Target, a serine protease from Acetivibrio thermocellus: MSVKIGDIDGNGEISSIDYAILKSHLINSNLTFKQLAAADVDGNGYVNSIDLAILQMYLLGKGGTSDIGKNRIYTYGDIDNNGIVDENDYILICNHINGTGQLSDASLFAADADGNNVIDQTDRILIEKYITGRITHLPVGNQLEHHHHHHH

Starting minibinder, 67 residues: SFEELRAELEKVDGLRQKDPAKFRRAVTRILRRYGISDENIELALVASPSFTFEQFIKLVREILAQQ

Predicted starting complex, target first:
């Protein structure tokens, strides 16, 4: 899975529309997990006013070392983004579901193993089955993922 | 404390439109005293014309938490 950093509406461009969407999110908390991943422009895992300020600086042509416009890769189940889906990822999703820990905004996208924009027992079970070898591939979530990247 | 920082920024917020150069200098002096890096001070100052005071204070608090 690939996300263009700062491209919150997913149209391939980074514009004042993305700024407005992010500003609205900071009031209404209304982004999907994929949009949160795109909105985490400083890459610290959390979407807040700092990301809005960095996006504004980019749009004014004053961007420093920001990664806005670059692609960030996500793998289903790789919640800590270390390149493998293992027991650490299972612990992270379990803690989120039972309330003893919190996933970062950016990690929600990888934790949503069935793609329904909700982190629940289905996602935990899929990750557990993969780690124990009961399945060999984490299923791509719902119909909303479409076969666009399957055109190849 | 953050309450003291908020109070200092509130005292100078009226300069934001009346005297932007003085606003920039005052905010820089205040934020630097509280340990905010010059890079993050510039980020805050670039954002400030578009932010309400409450949005600006939220930005400053988030910078302190992450810096």

The site was largely helical, with a nonpolar patch formed by target Ile50, Leu52, Ala53, Ile54 and Met57, and polar groups at Asn44, Asn48, Ser49 and Gln56. The binder met it with helices 3 and 4 and the loop between them. All structures and effects on binding were computed by a predictive model, and none was measured. Each variant was compared with the template, the best design up to that point.

## Variant 1

The first variant had tryptophan in place of binder Phe51, a loop residue that lay against target Leu52. Predicted affinity increased, and this became the template. The indole kept that contact, reached target Ser49 and Ala53, and hydrogen-bonded to Tyr19 and Gln56. A larger ring with a polar NH probably suited this mixed surface.

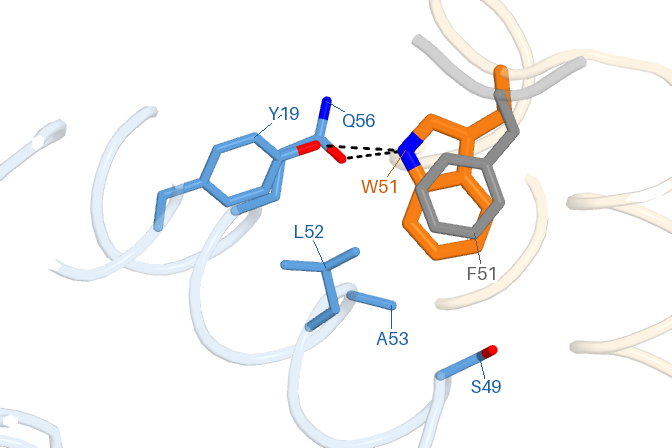
Tryptophan (orange) in place of binder Phe51 (gray), with target Tyr19, Ser49, Leu52, Ala53 and Gln56 (blue). Only one of the repeated predictions is pictured each time, with dashes for its possible hydrogen bonds; only those that persist from model to model count as bonds in the text.

## Variant 2

Isoleucine was put in place of binder Leu59, which packed from helix 4 against target Ser49, Ile50 and Ala53. Predicted affinity was far lower, and the complex could not be modelled reliably. Because the two residues are isomers, shape probably mattered, with branching nearer the backbone fitting poorly.

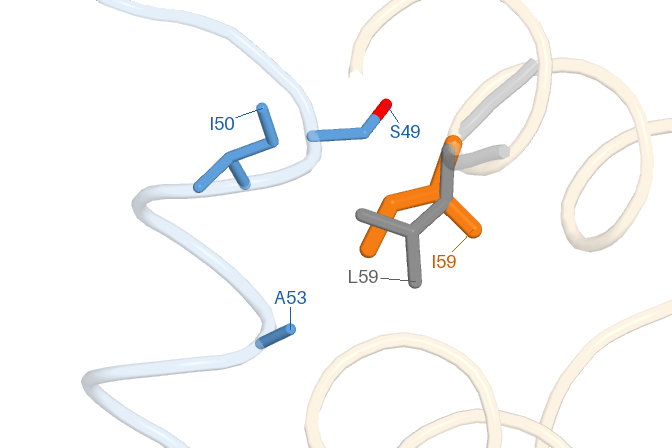
Isoleucine in place of binder Leu59, with target Ser49, Ile50 and Ala53.

## Variant 3

This variant carried glutamate in place of binder Leu15, away from the interface in helix 1, and threonine in place of Ser50, which hydrogen-bonded from helix 3 to target Gln56. It ranked better, and both substitutions were kept. Thr50 preserved the bond and Glu15 formed no lasting contact, leaving the gain unexplained.

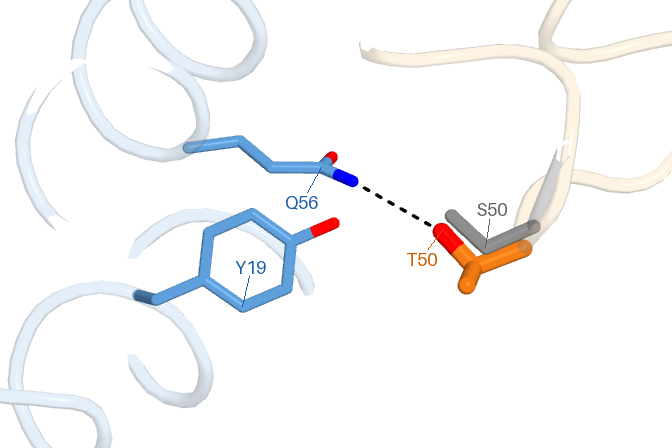
Threonine in place of binder Ser50, with target Tyr19 and Gln56.

## Variant 4

Aspartate was tested in place of binder Glu62 in helix 4, which touched target Asn48, Ser49 and Ile50 and hydrogen-bonded to the backbone and side chain of Ser49. The predicted effect was negative. Asp62 kept those bonds but packed less against Ser49, and the backbone of binder Val46 lost a hydrogen bond to target Gln56. The shorter side chain may have shifted the binder slightly.

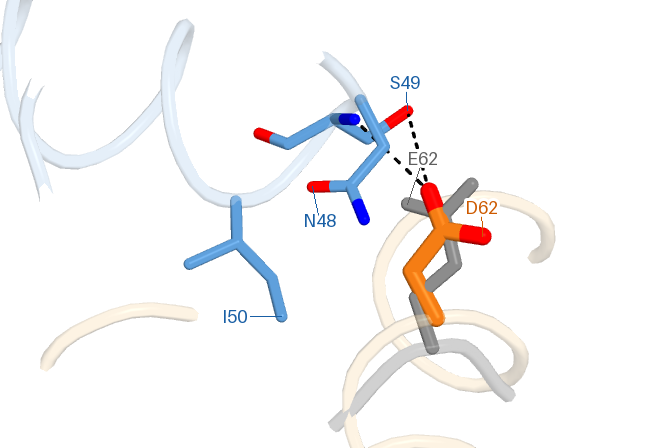
Aspartate in place of binder Glu62, with target Asn48, Ser49 and Ile50.

## Variant 5

Aspartate in place of binder Glu62, the partner of target Ser49, was combined with glutamate in place of Gln17, a helix 1 residue outside the interface. Predicted affinity decreased. The contacts changed as in variant 4, and Glu17 did not engage the target.

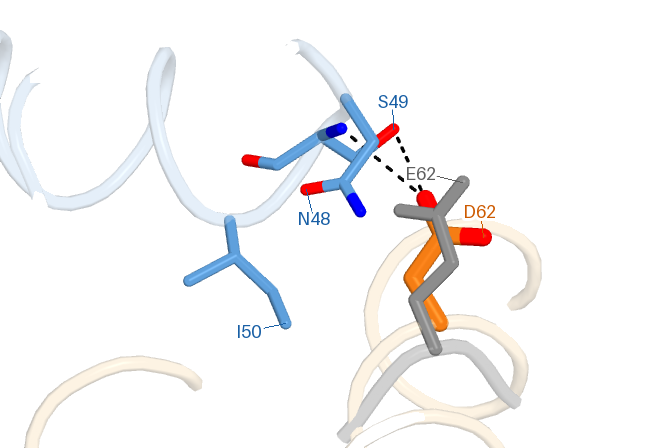
Aspartate in place of binder Glu62, with target Asn48, Ser49 and Ile50.

## Variant 6

Helix 4 received glutamine in place of Glu62, which bonded to target Ser49, and asparagine in place of Gln66, which bonded to target Asn44 and touched Ile50. The variant ranked far worse, with no dependable binding pose. The lost charge at 62, the shorter reach at 66, or both may have been responsible.

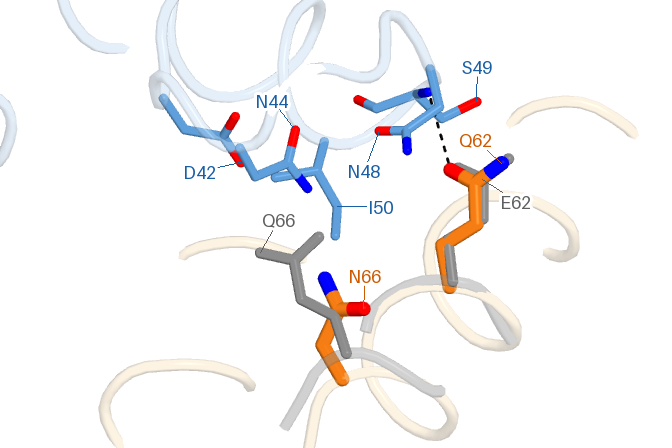
Glutamine in place of binder Glu62 and asparagine in place of Gln66, with target Asp42, Asn44, Asn48, Ser49 and Ile50.

## Variant 7

Glutamate was introduced in place of both binder Ala21 (helix 2) and Pro49 (helix 3), neither of which made regular contact with the target. Predicted affinity was higher, and both entered the template. Glu21 stayed clear of the target, while Glu49 grazed target Lys62, perhaps adding a weak attraction. The bond between binder Val46 and target Gln56 disappeared here too, so it was evidently dispensable.

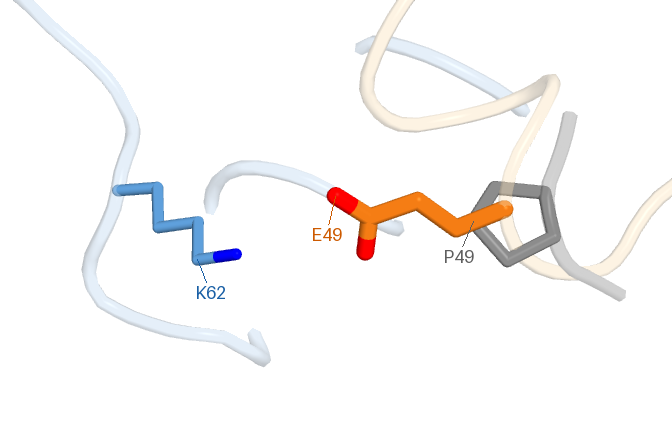
Glutamate in place of binder Pro49, with target Lys62.

## Variant 8

The substitutions were arginine in place of binder Glu10, a non-contacting residue of helix 1, and aspartate in place of Glu62, beside target Ser49. Predicted affinity was essentially unchanged, and the template stood. Arg10 found no partner, and Asp62 maintained the bonds to Ser49. The earlier cost of aspartate may therefore have depended on the surrounding sequence.

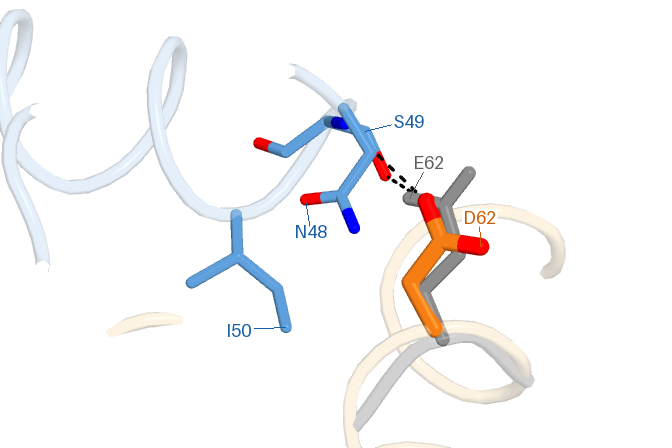
Aspartate in place of binder Glu62, with target Asn48, Ser49 and Ile50.

## Variant 9

Helix 2 was given glutamate in place of Arg25, which lay apart from the target. The variant ranked about the same and was not retained. Glu25 was equally remote, which probably explained why the charge reversal mattered little.

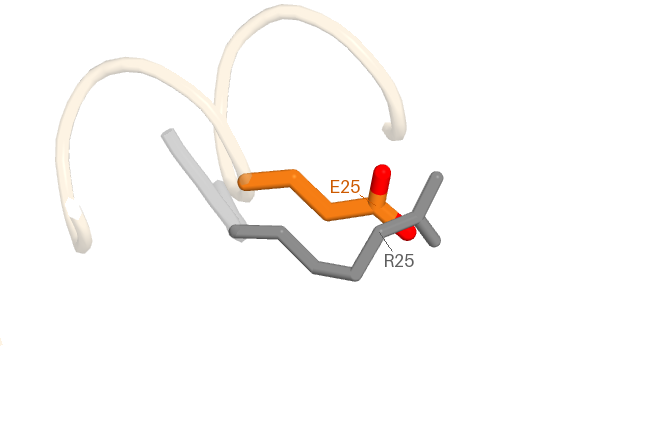
Glutamate in place of binder Arg25, with no target residue near enough to be drawn.

## Variant 10

This variant placed phenylalanine in place of binder Leu59, glutamine in place of Glu62 and serine in place of Ile63. All the original residues touched target Ile50, with Leu59 also on Ser49 and Ala53, and Glu62 on Asn48 and Ser49. The predicted effect was strongly negative. Phe59 kept the same neighbours, Gln62 still bonded to Ser49, and binder Glu42 came to rest on target Met57, but Ser63 scarcely reached Ile50. Poorer burial of Ile50 was plausible, although the ring at 59 or the lost charge at 62 could also have contributed.

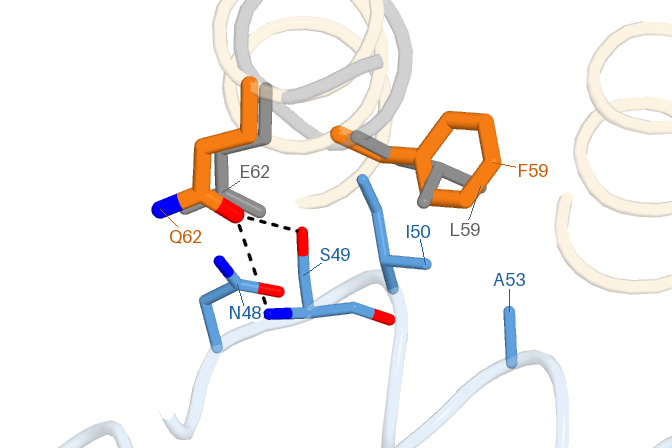
Glutamine in place of binder Glu62 and phenylalanine in place of Leu59, with target Asn48, Ser49, Ile50 and Ala53.

## Variant 11

The binder received arginine in place of Glu39 (helix 3), glutamate in place of Gln55 (helix 4) and aspartate in place of Glu62. Glu39 had brushed target Thr65, Gln55 had brushed Lys23, and Glu62 had bonded to Ser49. Predicted affinity increased, and all three were carried forward. Arg39 made no persistent contact, Asp62 held the Ser49 bonds, and Glu55 formed a salt bridge with target Lys23. This charge pair was a likely contributor, but it was not tested alone.

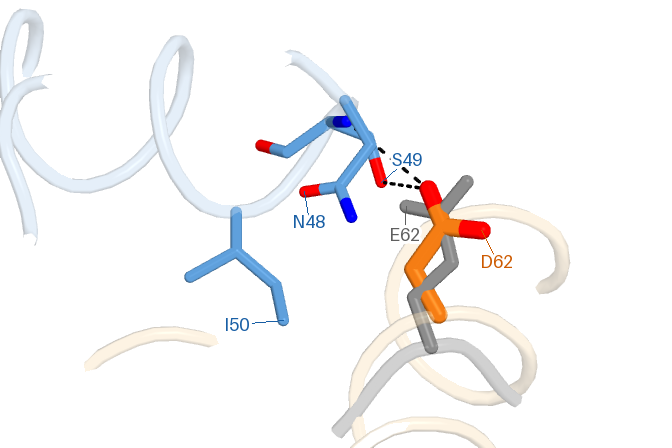
Aspartate in place of binder Glu62, with target Asn48, Ser49 and Ile50.

## Variant 12

Asparagine was tried in place of binder Val46, which rested on target Met57 from helix 3. Predicted affinity was lower. Asn46 still touched Met57 and added a hydrogen bond to target Lys62, which perhaps did not repay the cost of setting a polar amide against methionine.

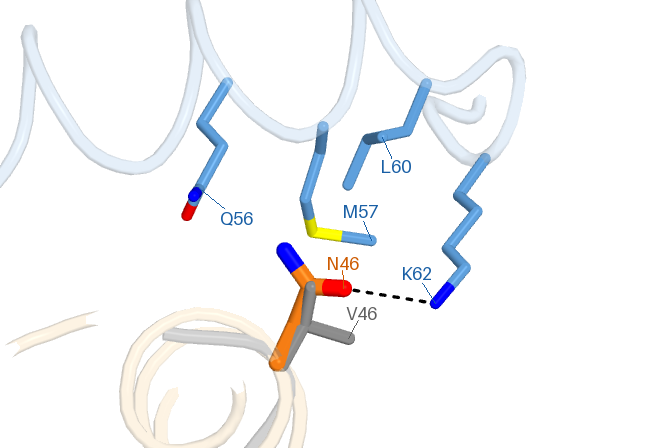
Asparagine in place of binder Val46, with target Gln56, Met57, Leu60 and Lys62.

## Variant 13

The single substitution was lysine in place of binder Arg29, outside the interface in helix 2. The predicted effect was neutral, and the template was unchanged. Lys29 preserved the charge and likewise stayed off the target.

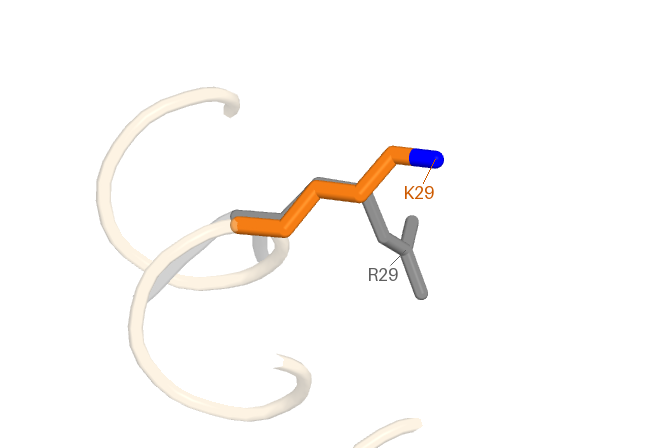
Lysine in place of binder Arg29, with no target residue within drawing range.

## Variant 14

Asparagine in place of binder Val46, the neighbour of target Met57, was joined by asparagine in place of loop residue Asp19 and glutamate in place of Arg25, both away from the site. The variant ranked about level with the template and was not adopted. Asn46 behaved as in variant 12, and the other two remained out of contact. A new salt bridge from binder Glu49 to target Lys62 may have offset the cost of Asn46.

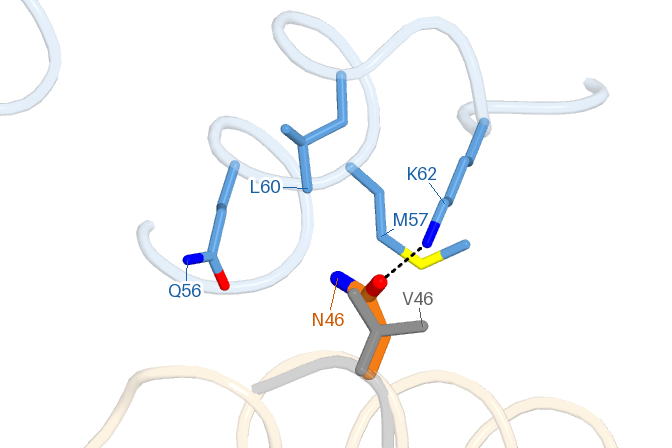
Asparagine in place of binder Val46, with target Gln56, Met57, Leu60 and Lys62.

## Variant 15

This variant had phenylalanine in place of binder Trp51 and methionine in place of Gln66. Trp51 had bonded to target Tyr19 and Gln56 while covering Leu52 and Ala53, and Gln66 had bonded to Asn44 and Asn48 beside Ile50. Predicted affinity decreased sharply. Phe51 retained the packing and Met66 touched target Tyr46 and Ile50, but neither formed hydrogen bonds. That loss probably outweighed the salt bridge that reappeared between binder Glu49 and target Lys62.

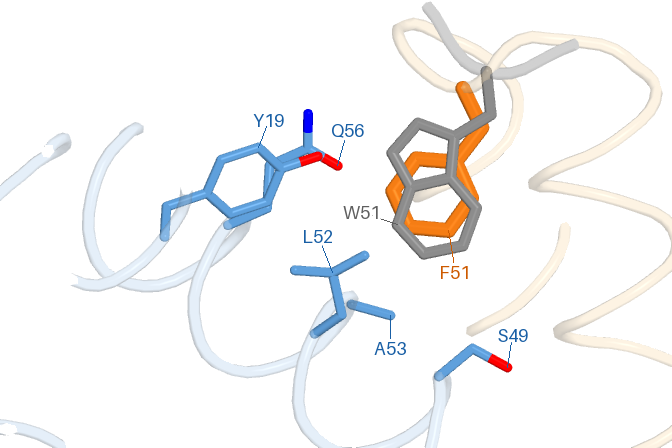
Phenylalanine in place of binder Trp51, with target Tyr19, Ser49, Leu52, Ala53 and Gln56.

## Variant 16

Helix 3 received tryptophan in place of Glu42, which lay on target Met57, and proline in place of Ala47, which only skimmed target Gln56. The variant ranked much worse. Trp42 packed against target Met57 and Lys62, and Pro47 against Ala53, so the contacts did not account for the decline. Proline may have strained the helix, or the indole may have been too bulky.

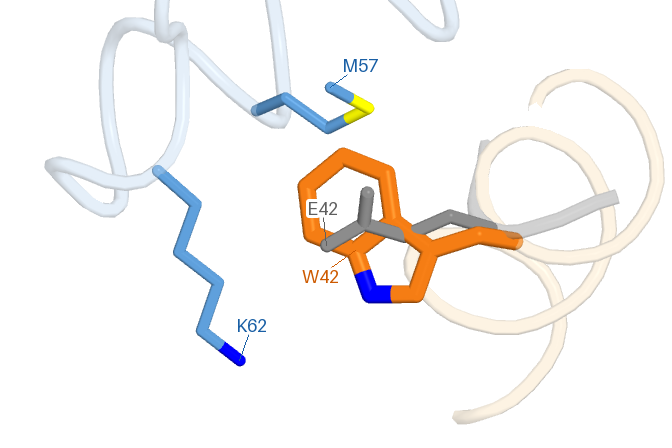
Tryptophan in place of binder Glu42, with target Met57 and Lys62.

## Variant 17

Glutamate in place of binder Leu59 was paired with glutamine in place of Ile63. Both original residues covered target Ile50, and Leu59 also touched Ala53 and Ser49, bonding to the latter through its backbone. Predicted affinity was much lower, and the binder could not be placed with confidence. Polar side chains were presumably costly to bury on this nonpolar patch.

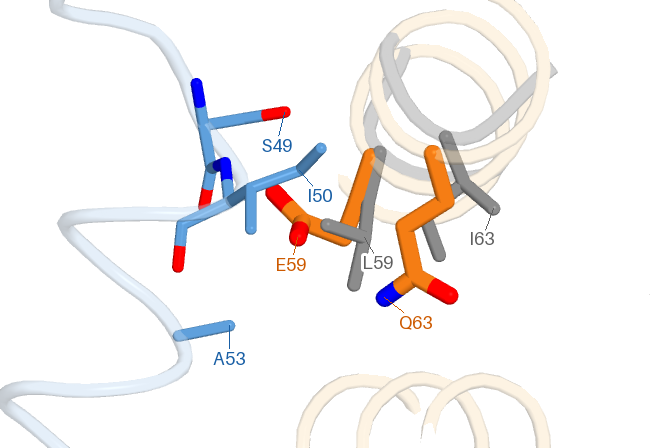
Glutamate in place of binder Leu59 and glutamine in place of Ile63, laid onto the template's pose, with target Ser49, Ile50 and Ala53.

## Variant 18

The binder carried serine in place of Thr50, which bonded to target Gln56, and histidine in place of Asp62, which bonded to target Ser49. The predicted effect was large and negative. Ser50 kept its bond, whereas His62 touched target Asn48 and Ile50 but lost the bonds to Ser49. Removing the carboxylate was the likelier cause, though the substitutions were not separated.

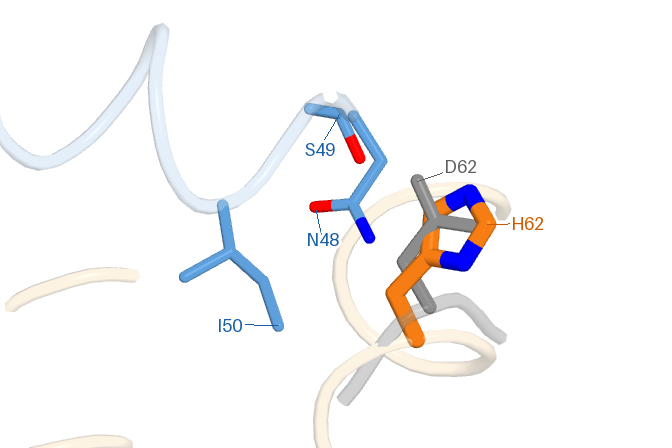
Histidine in place of binder Asp62, with target Asn48, Ser49 and Ile50.

## Design and target preferences

Variant 11 was the best overall, ranking far better than the starting design, with a confidently predicted interface. It carried Glu15, Glu21, Arg39, Glu49, Thr50, Trp51, Glu55 and Asp62.

Its sequence: SFEELRAELEKVDGERQKDPEKFRRAVTRILRRYGISDRNIELALVASETWTFEEFIKLVRDILAQQ

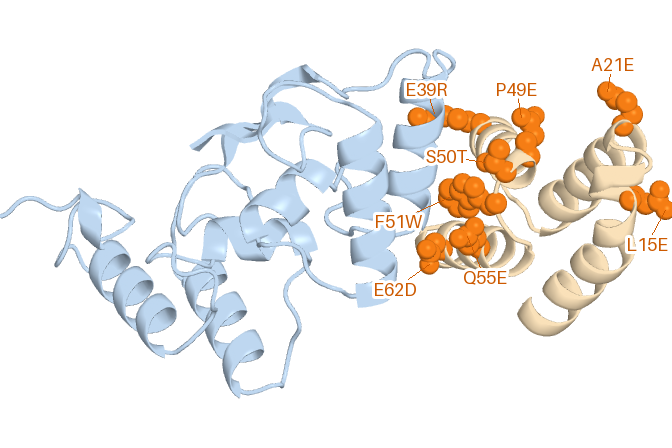
The final complex, with the target pale blue, the binder pale orange and the side chains that differ from the start as orange spheres.

The predictions favored an aliphatic core, with binder Leu59 and Ile63 over target Ile50, and Leu43 (never varied) and Val46 against Met57. Leucine at 59 appeared especially demanding, since even isoleucine fared far worse. Tryptophan at 51 was the only gain traced to a single substitution, combining packing on target Leu52 and Ala53 with hydrogen bonds to Tyr19 and Gln56.

Around this core, the better-ranked designs had an acid at binder 62 for target Ser49, glutamine at 66 for Asn44 and Asn48, a hydroxyl at 50 for Gln56, and glutamate at 55 for Lys23. The predictions argued against polar residues at 59 and 63, removal of the acid at 62, replacement of Gln66, and tryptophan at 42 with proline at 47, although these were all tested in combinations. Asparagine at 46 brought no predicted benefit, and isolated substitutions away from the interface made little difference.